# Antibody design against a HEAT-repeat lyase

The target is the lyase containing HEAT-repeat domain protein from Burkholderiales.

Target sequence: MQEADNSKIRDLLWLNLQESEDDVRGEALMGLAFRKDKRIIPVLLELLDDDCRIFELNAAESIASPLLLERLNTIEKSVAGDDSIDSYWYRCLVDAIAKCSHTHIQEQPSLLGT

Starting Fv (heavy chain H: and light chain L:, each numbered sequentially; target residues take no prefix): VH: EVQLVESGGGLVQPGKSLKLSCEASGFDFSLHSMHWVRQAPGRGLESVAYINSYGDRTKYADAVKGRFTVSRDNAKNLLFLQMNILKSEDTAMYYCARLDLDSAYWGQGTMVTVSS VL: DIQMTQSPSSLPASLGDRVTINCQASQDIGEFLNWYQQKPGKAPKLLIYYADSLEDGVPSRFSGSGSGRDSSFTISSLESEDIGSYYCQQTLNSFTTFGPGTKLEIK

All structures and binding effects here are computed estimates, untested by experiment.

## Design 1: L:F32Y/L:L92E

L:F32 in CDR-L1 rests against the target's K38, I41, P42 and L67, while L:L92 in CDR-L3 touches L45 and L67. Would L:F32Y/L:L92E likely compromise the binder's hold?

Yes, severely, the prediction says. No reliable pose emerges, perhaps because a hydroxyl and a carboxylate are costly to bury on this largely nonpolar patch. The starting design remains the incumbent, the best so far.

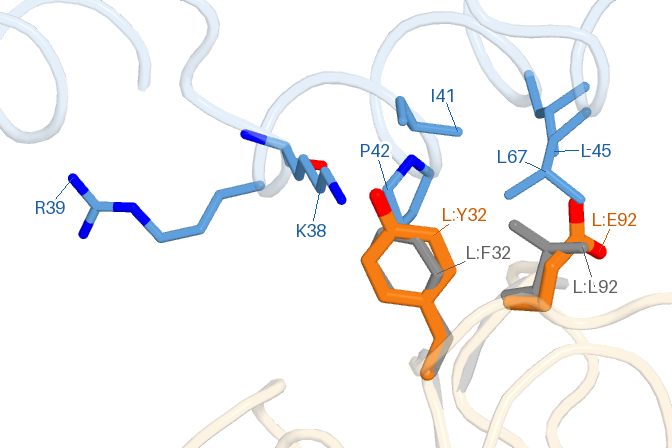
L:F32Y/L:L92E overlaid on the earlier pose near I41, L45 and L67, with old side chains gray, new ones orange and target residues blue. Only one of the repeated predictions is pictured each time, with dashes for its possible hydrogen bonds; the text counts only contacts that most of the models share.

## Design 2: L:I29L/L:F32L

L:I29 only grazes L67, while L:F32 spans K38, I41, P42 and L67. In which direction does L:I29L/L:F32L push predicted binding?

Sharply downward. L:L29 still grazes L67, but L:L32 keeps only I41, suggesting that leucine cannot cover the ring's footprint. A new salt bridge from L:E31 to K38 does not rescue the design.

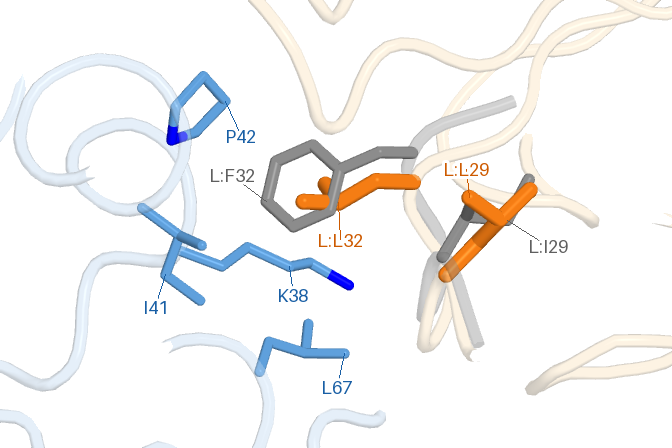
L:I29L/L:F32L beside K38, I41, P42 and L67.

## Design 3: L:D28F/L:L92I

L:D28 lies against L67, and L:L92 against L45 and L67. Is L:D28F/L:L92I neutral for binding?

No, it is predicted to be detrimental. Both positions keep their partners and the L:E31 bridge appears, but the target's E46 loses a hydrogen bond from H:Y50 and packing from H:R57. The altered shapes may shift the Fv slightly.

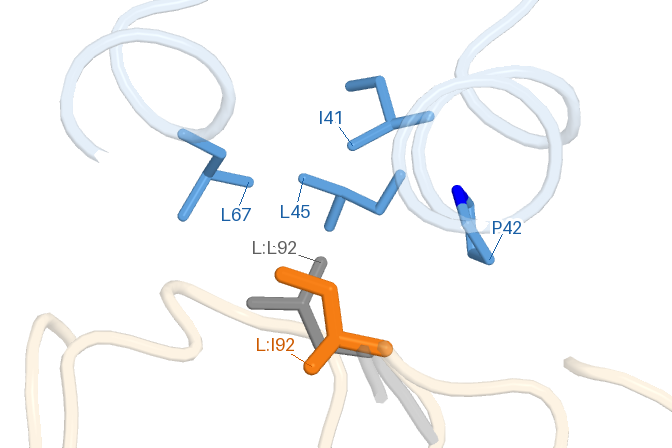
L:L92I near I41, P42, L45 and L67.

## Design 4: H:S53N/H:Y54F

In CDR-H2, H:S53 has no stable contact and H:Y54 just brushes S20 and R25. Would H:S53N/H:Y54F likely weaken the hold?

Unlikely; the modeled hold tightens. H:N53 hydrogen-bonds to the Q18 backbone, H:F54 settles against Q18, E19 and S20, and L:E31 bridges to K38. The amide probably supplies reach that serine lacks, and the ring may sit closer without its hydroxyl. Both mutations carry forward in the new incumbent.

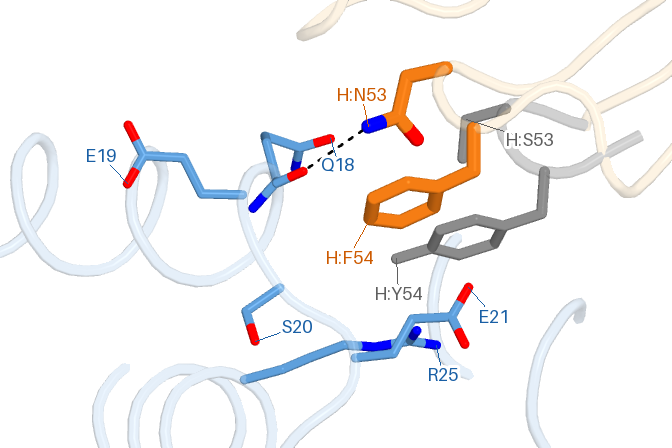
H:S53N/H:Y54F beside Q18, E19, S20 and R25.

## Design 5: L:G30V/L:T91I

L:G30 makes only glancing contact with L67, as does L:T91 with P42. Which way does L:G30V/L:T91I move predicted binding?

Far downward. L:V30 now meets L67, L:I91 gains nothing, and H:Y50 no longer packs against E46. The contacts hardly explain so large a drop; the loop may need glycine's flexibility.

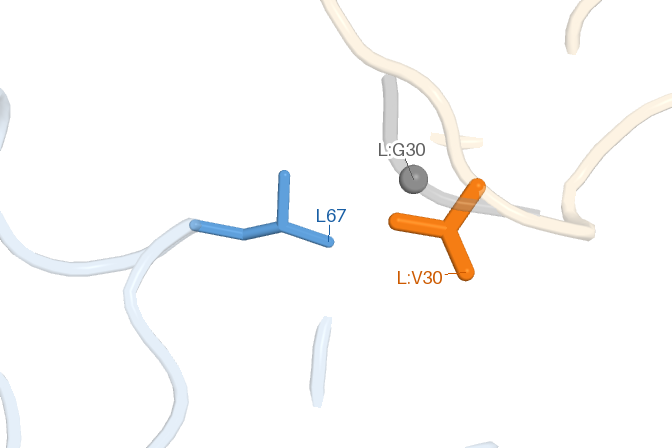
L:G30V next to L67.

## Design 6: H:Y50D/H:R57E

H:Y50 and H:R57 both press against E46 and hydrogen-bond to it, the arginine to its backbone. Is H:Y50D/H:R57E a neutral change?

No, predicted binding suffers. Neither new residue holds a contact, plausibly because the target's glutamate repels both acids. H:K59 forms a salt bridge with E46 and L:S94 packs against it, without making up the loss.

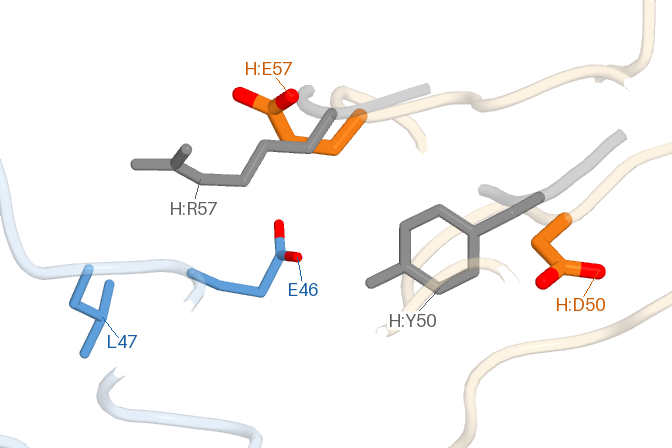
H:Y50D/H:R57E near E46 and L47.

## Design 7: H:N53A/H:R57K

H:N53 bonds to the backbone of Q18, and H:R57 to that of E46. Would H:N53A/H:R57K likely compromise the hold?

Yes, the prediction is weaker. H:K57 preserves arginine's bond and packing, whereas H:A53, with no polar side chain, loses Q18. That makes the missing amide the likelier cause, though lysine may contribute.

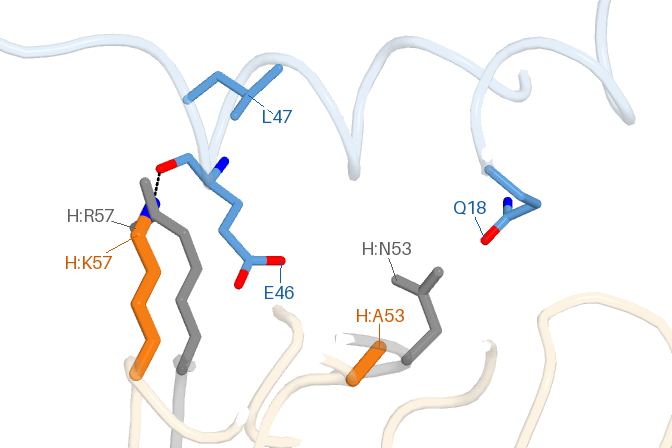
H:N53A/H:R57K with Q18, E46 and L47.

## Design 8: L:N93L/L:F95P

Neither L:N93 nor L:F95 in CDR-L3 makes a lasting target contact. In which direction does L:N93L/L:F95P push predicted binding?

Upward. L:L93 reaches L45, extending the nonpolar contact beside L:L92. L:P95 stays off the target but may stiffen the loop, and proline is common here in kappa chains. Either could be responsible, and both join the incumbent.

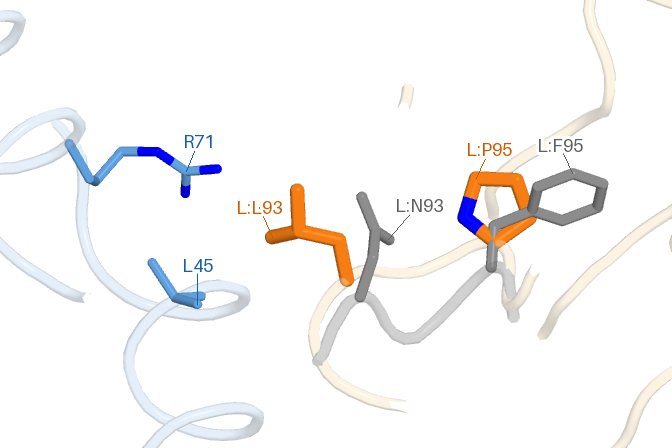
L:N93L/L:F95P near L45 and R71.

## Design 9: H:Y50W/L:D28N

H:Y50 offers E46 a ring and a hydrogen bond, while L:D28 touches L67. Is H:Y50W/L:D28N neutral for binding?

Yes, about neutral in the prediction, so the incumbent stays. L:N28 keeps L67, and H:W50 lies against E46 without the hydrogen bond, while H:R57 loses its packing there. The larger ring may compensate, unless L:N28 is offsetting a loss.

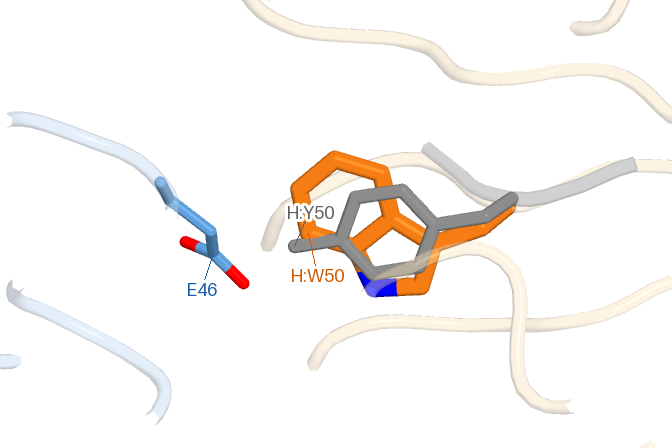
H:Y50W beside E46.

## Design 10: H:L101V/L:G30T

H:L101 in CDR-H3 sits against R39 and P42, and L:G30 skims L67. Would H:L101V/L:G30T likely loosen the hold?

Yes, greatly, according to the model. H:V101 scarcely reaches either partner, and L:T30 meets L67 while L:D28 loses it. Valine is probably too short, and threonine may disturb CDR-L1.

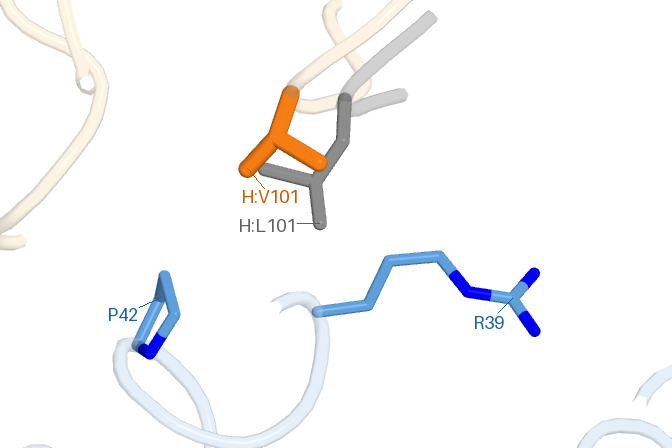
H:L101V facing R39 and P42.

## Design 11: H:L31S/H:R57N

In the incumbent, H:L31 of CDR-H1 contacts L15 and Q18, while H:R57 grips E46. Where does H:L31S/H:R57N send predicted binding?

Steeply downward, with no dependable pose. Serine presumably gives up nonpolar contact, and asparagine lacks arginine's reach and charge, so two separate anchors may fail together.

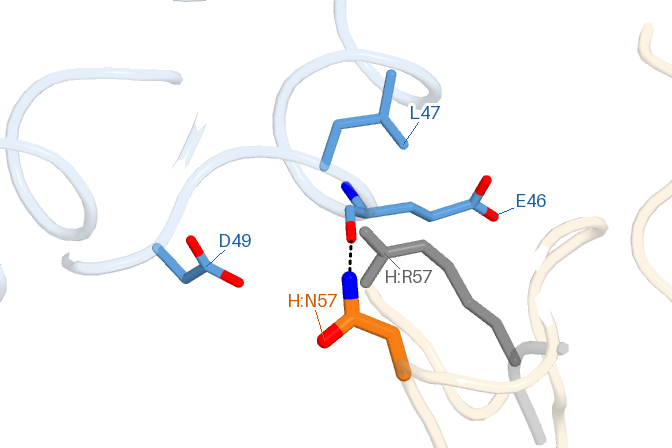
H:R57N near E46, L47 and D49.

## Design 12: H:Y50M/L:F32D

H:Y50 engages E46, and L:F32 covers K38, I41, P42 and L67. Is H:Y50M/L:F32D a neutral change?

No, it is predicted to be highly detrimental, and the binder cannot be placed with confidence. Both rings are gone, and a small charged aspartate is probably a poor match for I41, P42 and L67.

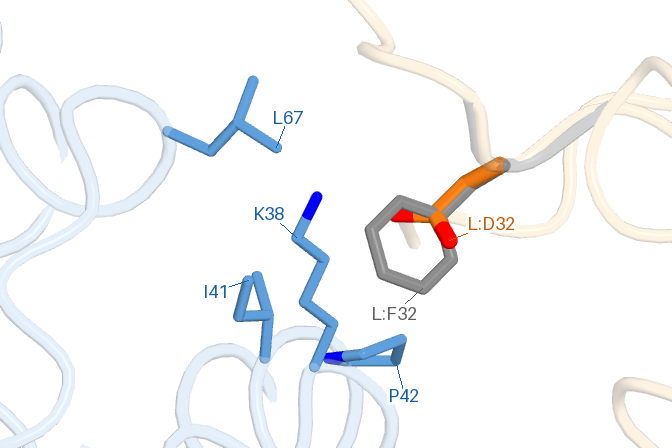
L:F32D overlaid on the earlier pose near K38, I41, P42 and L67.

## Design 13: L:G30D/L:F32I

L:G30 sits at the margin of L67, which L:F32 covers along with K38, I41 and P42. Would L:G30D/L:F32I likely compromise the hold?

Yes, the expected loss is large. L:D30 gains a salt bridge to K38, but L:I32 retains only I41 and P42, and H:F54 slips off Q18 and E19. The bridge apparently cannot repay the loss of the ring, the glycine or both.

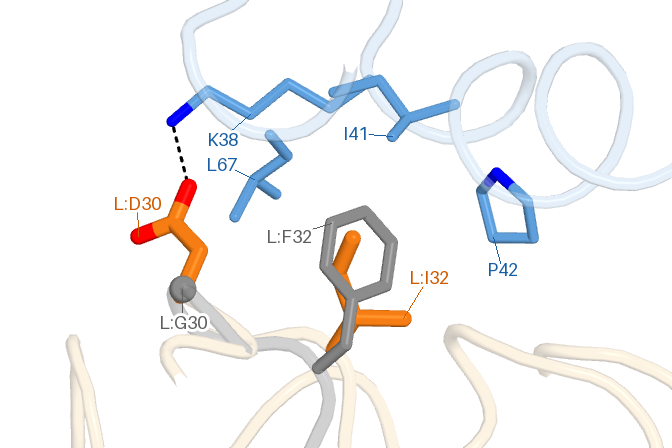
L:G30D/L:F32I beside K38, I41, P42 and L67.

## Design 14: H:F54R/L:I29M

H:F54 now lies across Q18, E19, S20 and R25, while L:I29 has only a faint contact with L67. Which way does H:F54R/L:I29M push predicted binding?

Downward. L:M29 remains peripheral, and H:R54 keeps only R25, bringing two positive charges together. Repulsion and lost packing are the likely costs.

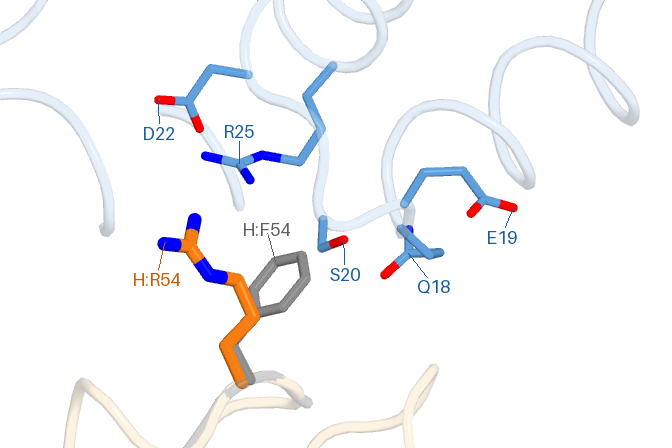
H:F54R near Q18, E19, S20 and R25.

## Design 15: L:F32I/L:L92I

L:F32 contacts K38, I41 and P42, L:L92 contacts L45, and they share L67. Is L:F32I/L:L92I neutral for binding?

No, predicted binding falls steeply. L:I92 keeps its partners and adds I41, but L:I32 again misses K38 and L67. Nonpolar character alone seems insufficient without the ring's breadth.

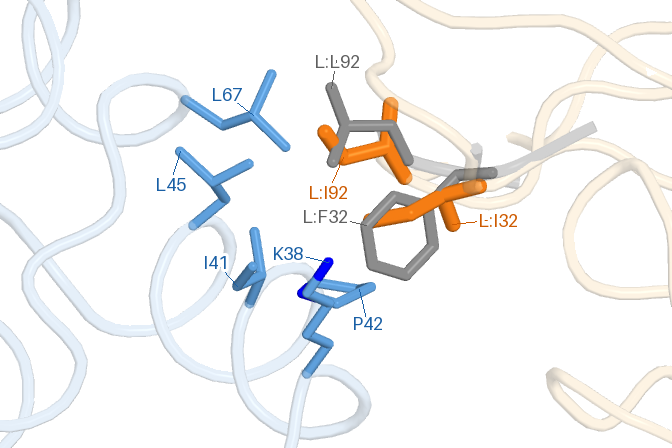
L:F32I/L:L92I against K38, I41, P42, L45 and L67.

## The overall best

Design 8 is the final incumbent, carrying H:S53N/H:Y54F and L:N93L/L:F95P. It has a confidently modeled interface and is predicted to bind far better than the start.

Final sequence: VH: EVQLVESGGGLVQPGKSLKLSCEASGFDFSLHSMHWVRQAPGRGLESVAYINNFGDRTKYADAVKGRFTVSRDNAKNLLFLQMNILKSEDTAMYYCARLDLDSAYWGQGTMVTVSS VL: DIQMTQSPSSLPASLGDRVTINCQASQDIGEFLNWYQQKPGKAPKLLIYYADSLEDGVPSRFSGSGSGRDSSFTISSLESEDIGSYYCQQTLLSPTTFGPGTKLEIK

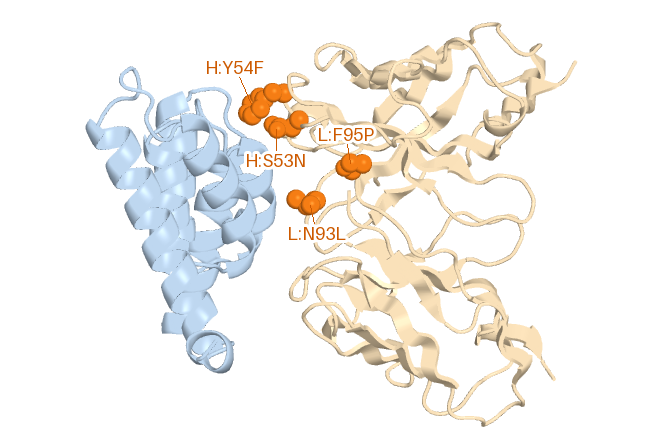
The final complex, with the target pale blue, the binder pale orange and side chains that differ from the start as orange spheres.

## What this target wants

The predictions favor broad nonpolar coverage of the target's helical patch around I41, P42, L45 and L67: phenylalanine at L:32, with leucines at L:92, L:93 and H:101. Proline at L:95 and glycine at L:30 may support the loops.

Around E46, they favor an aromatic ring at H:50 and a long, positive hydrogen-bond donor at H:57. Along the target's stretch from L15 to R25, they favor leucine at H:31, asparagine at H:53 for the Q18 backbone, and phenylalanine at H:54.

They disfavor acids facing E46 or the nonpolar patch, positive charge beside R25, and shorter side chains at the anchors. Every design replacing L:F32 or L:G30 fares far worse, even with a new salt bridge to K38. Since all mutations come in pairs, these preferences for single positions remain inferences.